# Side-chain replacements in a minibinder against an LprI domain protein

The target is the lysozyme inhibitor LprI N-terminal domain-containing protein from Sphingomonas panacis.

Target sequence: MIMASAILFADTPVIAAQIDDEAAFKQALECRAYTDFGKSLLSKFPNMLRIITKQNFYWTRRSEDLGQKFHLPPEAVWMNSLVIELKSERADSVLASCLSASSKEAFR

Starting binder: PTLAEELLQLMEETDRQIEEAGVISEKIGQKILKAAVLPFMLWKASVKKAGGEPGGAEATERLNKQLIPLFKEILQDFDEEAA

Modelled complex:
Amino acid sequence: MIMASAILFADTPVIAAQIDDEAAFKQALECRAYTDFGKSLLSKFPNMLRIITKQNFYWTRRSEDLGQKFHLPPEAVWMNSLVIELKSERADSVLASCLSASSKEAFR
Amino acid sequence: PTLAEELLQLMEETDRQIEEAGVISEKIGQKILKAAVLPFMLWKASVKKAGGEPGGAEATERLNKQLIPLFKEILQDFDEEAA
């Protein structure tokens, strides 16, 4: 009986690299959602709007690049960003993480 | 001036300072990003209250009371960095 051989084939690599990519994708979705909301507040203030828009553009592109790894078209990525729950108690840590990842180019 | 008028004036002045500076520090940028998203977070919190009304006068007053000091900090940072 070769039941052990069938078990070995069931050990195909779990998507461990995809777990890291999933965390990065969730970050990109959150950062996109936070910065997209900020654009509507600042619409009357063009220089502040420019700053938040550059951040939103970075995270939009990042989310779309990562979405390709999950076979998601840009429309589905956008829908995933829209459903992100934005919580005030997480905001400081989320924003610090977003800015740390993008900071040098986003404030020019 | 009302709180809303004071906040508007601070935001307009902040926008002028960004234009004049051209490039802002990461410190100032982080405060601007926080100011941009704070209204959404406070709005979500007020909706979670039992029977909460989004954008009500009480929520707006709480928002203005938090945003005004933040924009004053931003303007003070501009003054210090310009020196």

Every structure and every effect on binding described here comes from computation, not experiment.

## Design 1

The parent, meaning the best design so far, is initially the starting binder. Its E19 grazes target N47, I24 rests on target I51 and F107, and E26 meets target S103 and F107. Does E19->T + I24->E + E26->Q raise, lower or preserve binding?

Prediction: Preserves it, and the parent stays. T19 makes a backbone hydrogen bond to target R50, Q26 meets target L99, and E24 has no steady partner. Gains and losses may cancel.

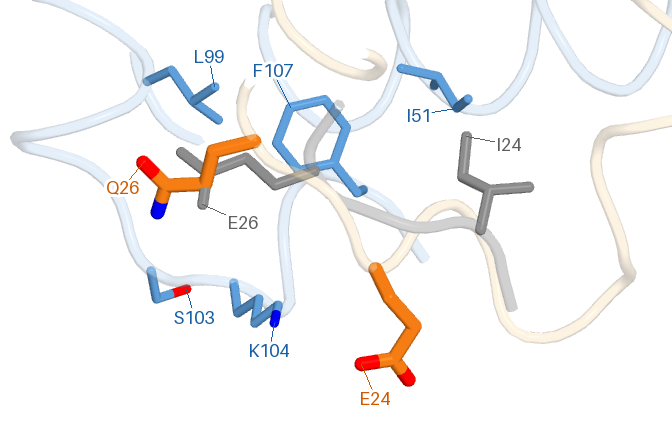
E26->Q and I24->E, old side chains gray and new ones orange, with target I51, L99, S103 and F107 in blue. Here and below, any dashes link polar atoms that lie close in one sampled model; only those that persist from model to model count as bonds in the text.

## Design 2

Binder L8 lies against target F45, E19 grazes target N47, and A36 touches target L42. If the parent acquires L8->F + E19->S + A36->S, which way does binding move?

Prediction: Probably nowhere, so the parent stays. F8 adds target K44, S36 adds target I52, and S19 still grazes target N47. The extra contacts apparently count for little.

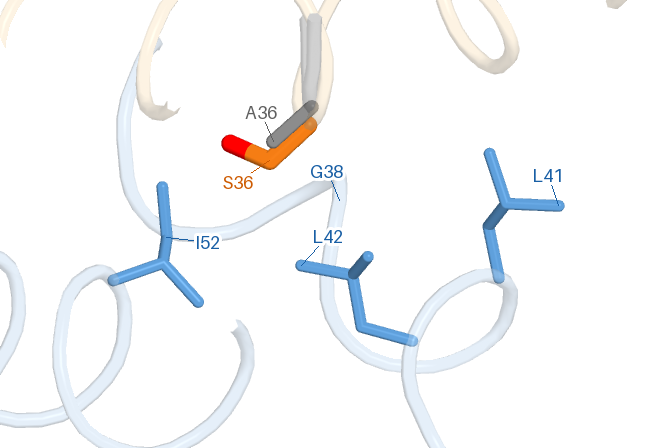
A36->S beside target L41, L42 and I52.

## Design 3

Binder P1 has no steady target contact, while P39, in helix 2, rests on target L41. Does P1->M + P39->I undermine what the parent does well?

Prediction: No, it builds on it and becomes the parent. M1 stays free and I39 only brushes target L42, but binder E12, Q30 and L33 gain contacts as others lose some. Proline strains helices, so removing it may help helix 2 settle, though neither replacement is tested alone.

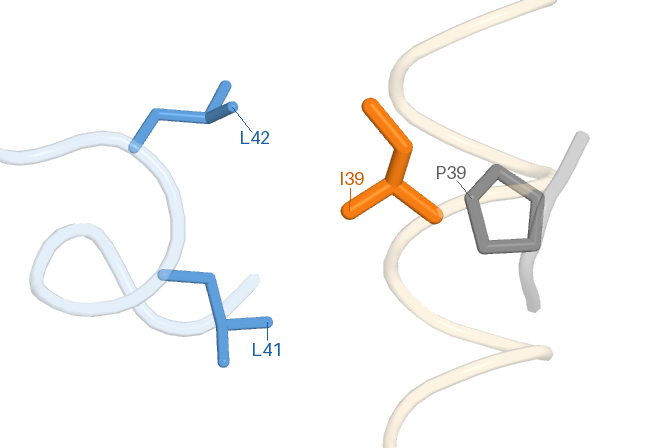
P39->I beside target L41 and L42.

## Design 4

In helix 2, binder G29 skims target F107 and F40 lies against target F37 and L86; K72, in helix 3, has no steady partner. Does G29->Y + F40->H + K72->R give better affinity than the parent has?

Prediction: Yes, better affinity, and all three carry forward. Y29 spans target I51, Q55, L99 and F107. H40 keeps the old ring's partners and hydrogen-bonds to the backbone of target D36, while R72 stays free. Either filling the space beside glycine or adding the polar bond could explain the gain.

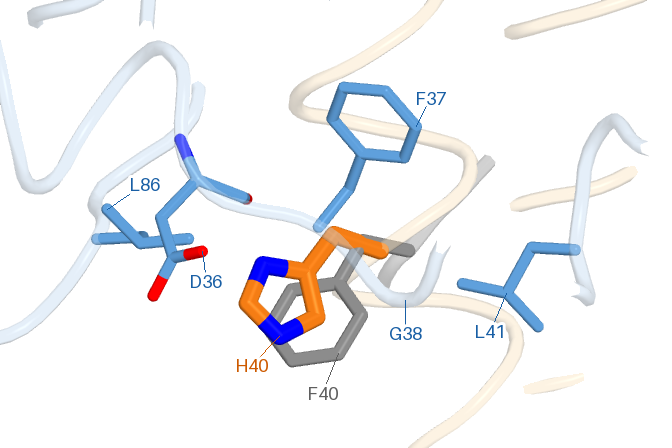
F40->H with target D36, F37 and L86.

## Design 5

Binder D15, in helix 1, touches target F45 and hydrogen-bonds to target N47 and the backbone of N47 and M48. I39 brushes target L42, and M41 meets target L86 and S88. Does D15->T + I39->R + M41->Y raise, lower or preserve binding?

Prediction: Lowers it sharply, and the parent stays. The binder cannot be placed reliably, so its new contacts are unknown. Disrupting the aspartate's hydrogen bonds and putting a charge near leucine are both plausible causes.

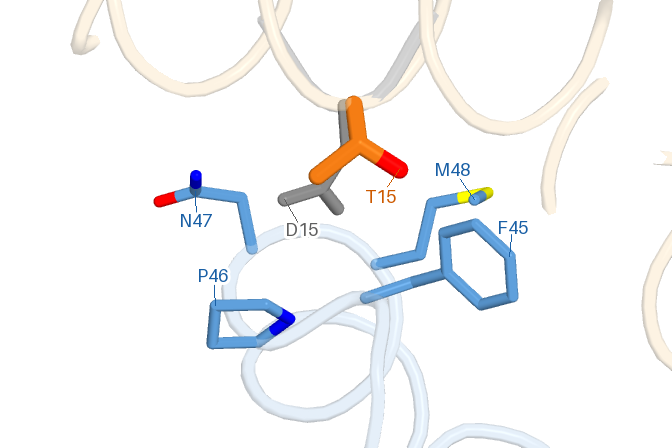
D15->T, laid onto the parent's pose, near target F45, N47 and M48.

## Design 6

Binder L33 nestles among target I52, Q55, L95 and L99, and K34 forms a salt bridge with target D92. If the parent acquires L33->F + K34->M, where does binding go?

Prediction: Most likely far downward, so neither is kept. F33 adds target I51, and M34 touches target A91 and D92 without pairing charges. The missing salt bridge, a ring too bulky for the leucine site, or both may be responsible.

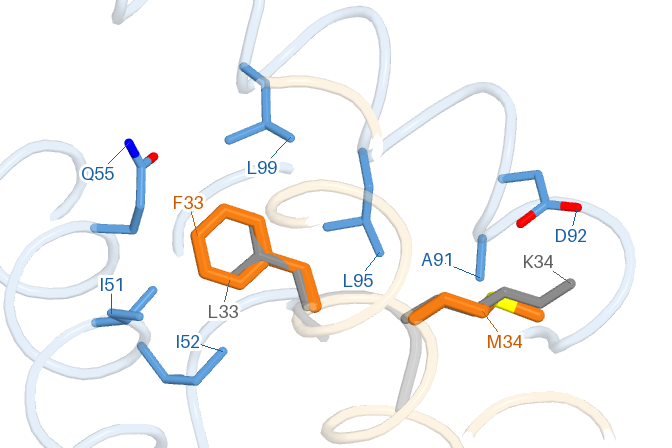
L33->F and K34->M with target I51, I52, Q55, D92, L95 and L99.

## Design 7

Binder D15 hydrogen-bonds to target N47 and M48, K34 pairs with target D92, and F71, in helix 3, touches target M48. Does D15->Q + K34->R + F71->Y undermine the parent's strengths?

Prediction: Yes, severely, and the parent stays. No trustworthy bound arrangement emerges. As in design 5, D15 is gone, which suggests its short, charged side chain matters, although both designs carry other replacements.

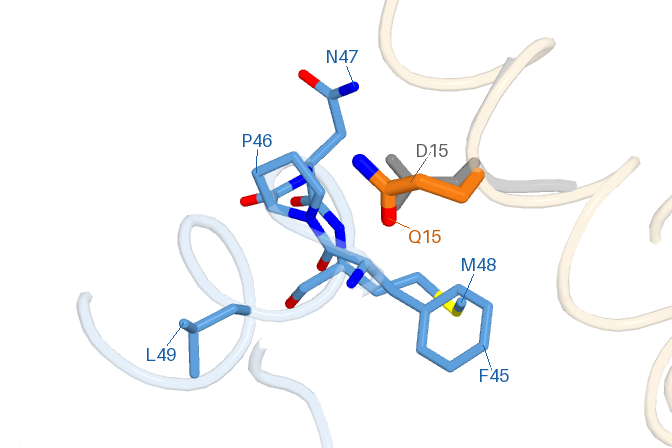
D15->Q, laid onto the parent's pose, near target F45, N47 and M48.

## Design 8

Binder L8 touches target F45, loop residue I24 skims target I51, and I32 sits against target I51 and I52. Does L8->Y + I24->F + I32->L improve on the parent's affinity?

Prediction: No, affinity is about equal, and the parent stays. Y8 keeps target F45, F24 leans more on target I51, and L32 loosens from both partners. One hydrophobic contact may offset another.

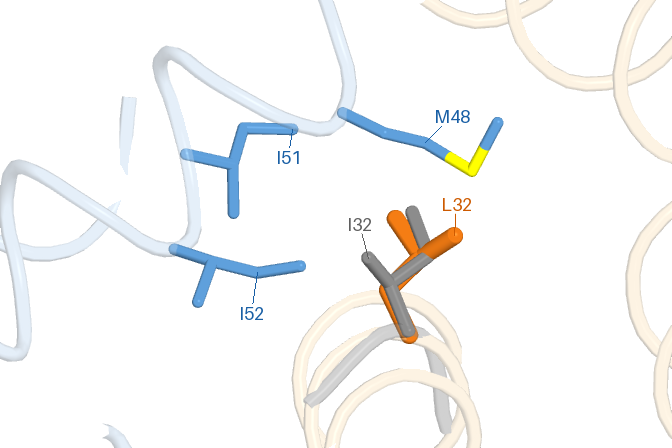
I32->L beside target M48, I51 and I52.

## Design 9

Binder I32 meets target I51 and I52, L33 meets target I52, Q55, L95 and L99, and W43 meets target L41. Does I32->F + L33->N + W43->Y raise, lower or preserve binding?

Prediction: Lowers it, so none is kept. F32 touches target L42, M48 and I51, and Y43 adds target F37. N33 hydrogen-bonds to target Q55 but gives up target I52 and L95, and binder K34 loses its salt bridge. A small polar residue may suit this largely greasy site poorly.

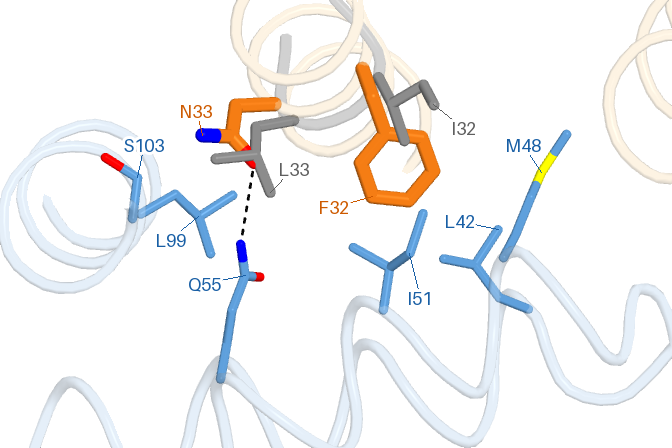
L33->N and I32->F, with the parent laid onto the new pose, near target L42, M48, I51, Q55 and L99.

## Design 10

Binder Q76, in helix 3, makes no lasting target contact. If the parent acquires Q76->R, which way does binding move?

Prediction: It probably stays flat, and the parent is retained. R76 also finds no partner, which likely explains the indifference.

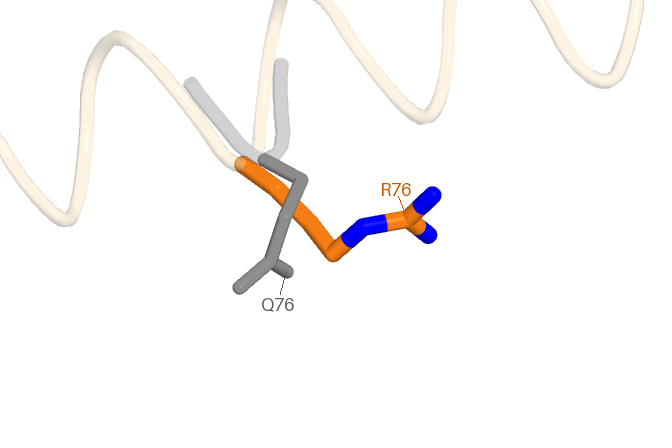
Q76->R, with no target residue near enough to draw.

## Design 11

Binder E12, in helix 1, lies against target F45. Does E12->R undermine the parent?

Prediction: No, it keeps pace, though the parent stays. R12 still touches target F45, suggesting that this contact depends little on charge.

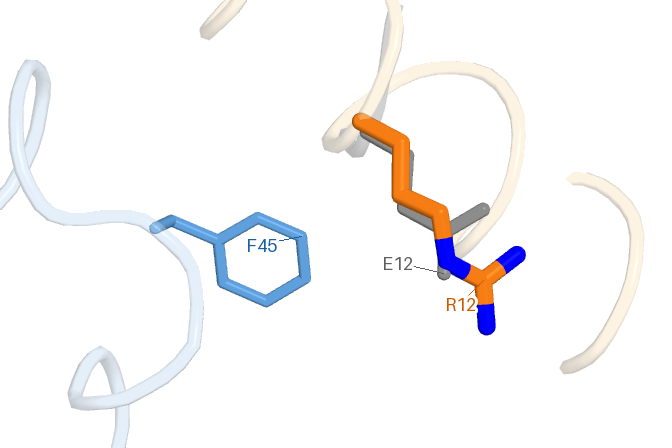
E12->R beside target F45.

## Design 12

Binder V47, in helix 2, has no steady target partner. Does V47->E give better affinity than the parent has?

Prediction: Yes, better affinity, making this the new parent. E47 forms a salt bridge with target K87. The binder shifts, and its Y29 hydrogen-bonds to the backbone of target S103 and F107, while its I18 leaves target M48 and I51. This lone replacement earns the credit, probably through charge pairing and the accompanying shift.

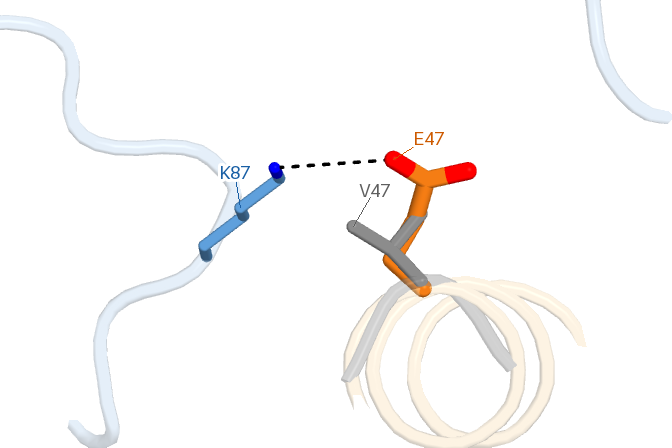
V47->E, with the previous parent laid onto the new pose, beside target K87.

## Design 13

Binder E19 now hydrogen-bonds to target N47, I39 rests on target L41, and E47 pairs with target K87. Does E19->L + I39->V + E47->L raise, lower or preserve binding?

Prediction: Lowers it greatly, and the parent stays. L19 touches target N47 without bonding, V39 only skims target L41 and L42, and L47 has no steady partner. The binder shifts, and its Y29 loses hydrogen bonds to target Q55 and S103. Lost polar bonds and looser packing may both contribute.

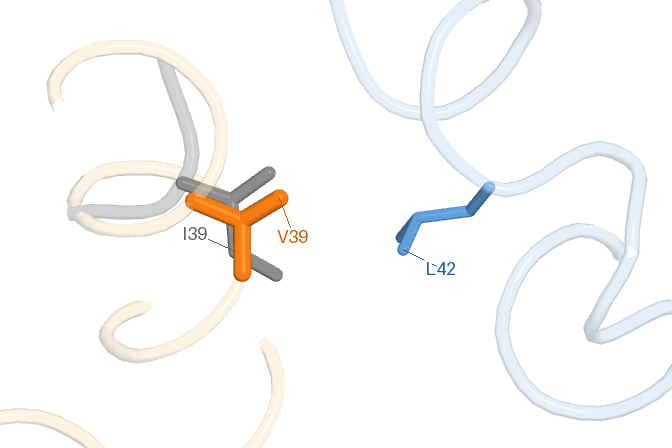
I39->V, with the parent laid onto the new pose, beside target L42.

## Design 14

Binder E47 holds a salt bridge with target K87. If the parent acquires E47->K, where does binding go?

Prediction: Downward, most likely, so glutamate stays. K47 makes no lasting contact, and the binder shifts, costing its Y29 the bonds to the target backbone. Like valine and leucine, lysine cannot pair with target K87, which points to a preference for negative charge here.

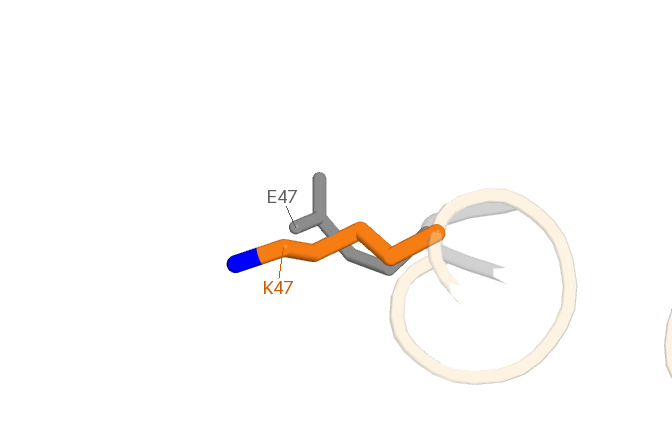
E47->K, with the parent laid onto the new pose and no target residue near enough to draw.

## Design 15

Binder I39 sits against target L41. Does I39->F undermine what the parent does well?

Prediction: Yes, badly, and isoleucine stays. F39 meets target L42 instead and the binder shifts, breaking the hydrogen bonds from E19 to target N47 and from Y29 to target S103. The ring may be too large for the parent's fit.

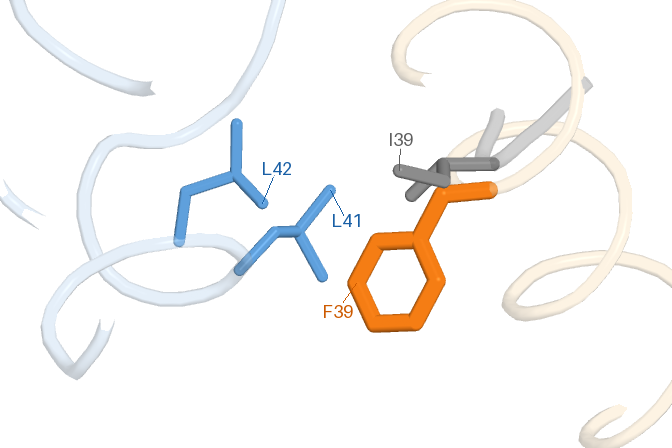
I39->F, with the parent laid onto the new pose, beside target L41 and L42.

## Design 16

Binder E12 rests on target F45. Does E12->D give better affinity than the parent has?

Prediction: No, about equal affinity, and the parent stays. The shorter D12 only grazes target F45. Since arginine is also tolerated, this contact seems minor.

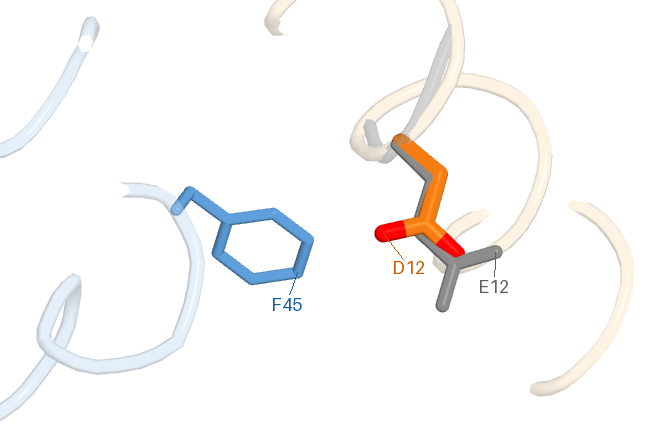
E12->D beside target F45.

## What the predictions favor

Design 12 is the best overall, with far better predicted binding than the start. It carries P1->M + G29->Y + P39->I + F40->H + V47->E + K72->R.

Final binder: MTLAEELLQLMEETDRQIEEAGVISEKIYQKILKAAVLIHMLWKASEKKAGGEPGGAEATERLNKQLIPLFREILQDFDEEAA

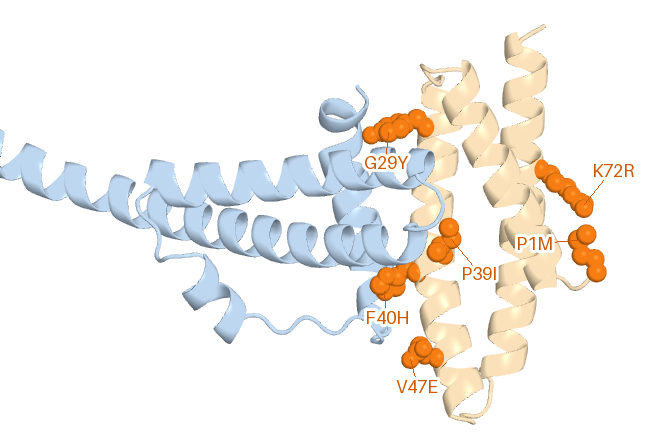
The final complex, target pale blue and binder pale orange, with side chains that differ from the start as orange spheres.

Binder helix 2 carries most of the modelled interface. Single replacements give the clearest preferences: glutamate at binder position 47, facing target K87, and isoleucine over phenylalanine at 39, against target L41.

Grouped replacements give weaker support to binder Y29, whose ring packs while its hydroxyl can hydrogen-bond, and to a polar ring at 40 and leucine at 33. They also favor keeping D15 in helix 1, bonded to target N47 and M48. In the final model, binder W43 covers target F37, L41 and L86, and binder K44, never varied, pairs with target D92.

Binder positions 12 and 76 tolerate the replacements tried, as does 8 in combination. The predictions disfavor lysine or a hydrophobic residue at 47 and an aromatic ring at 39. Less certainly, they warn against replacing D15 or making position 33 bulkier or polar.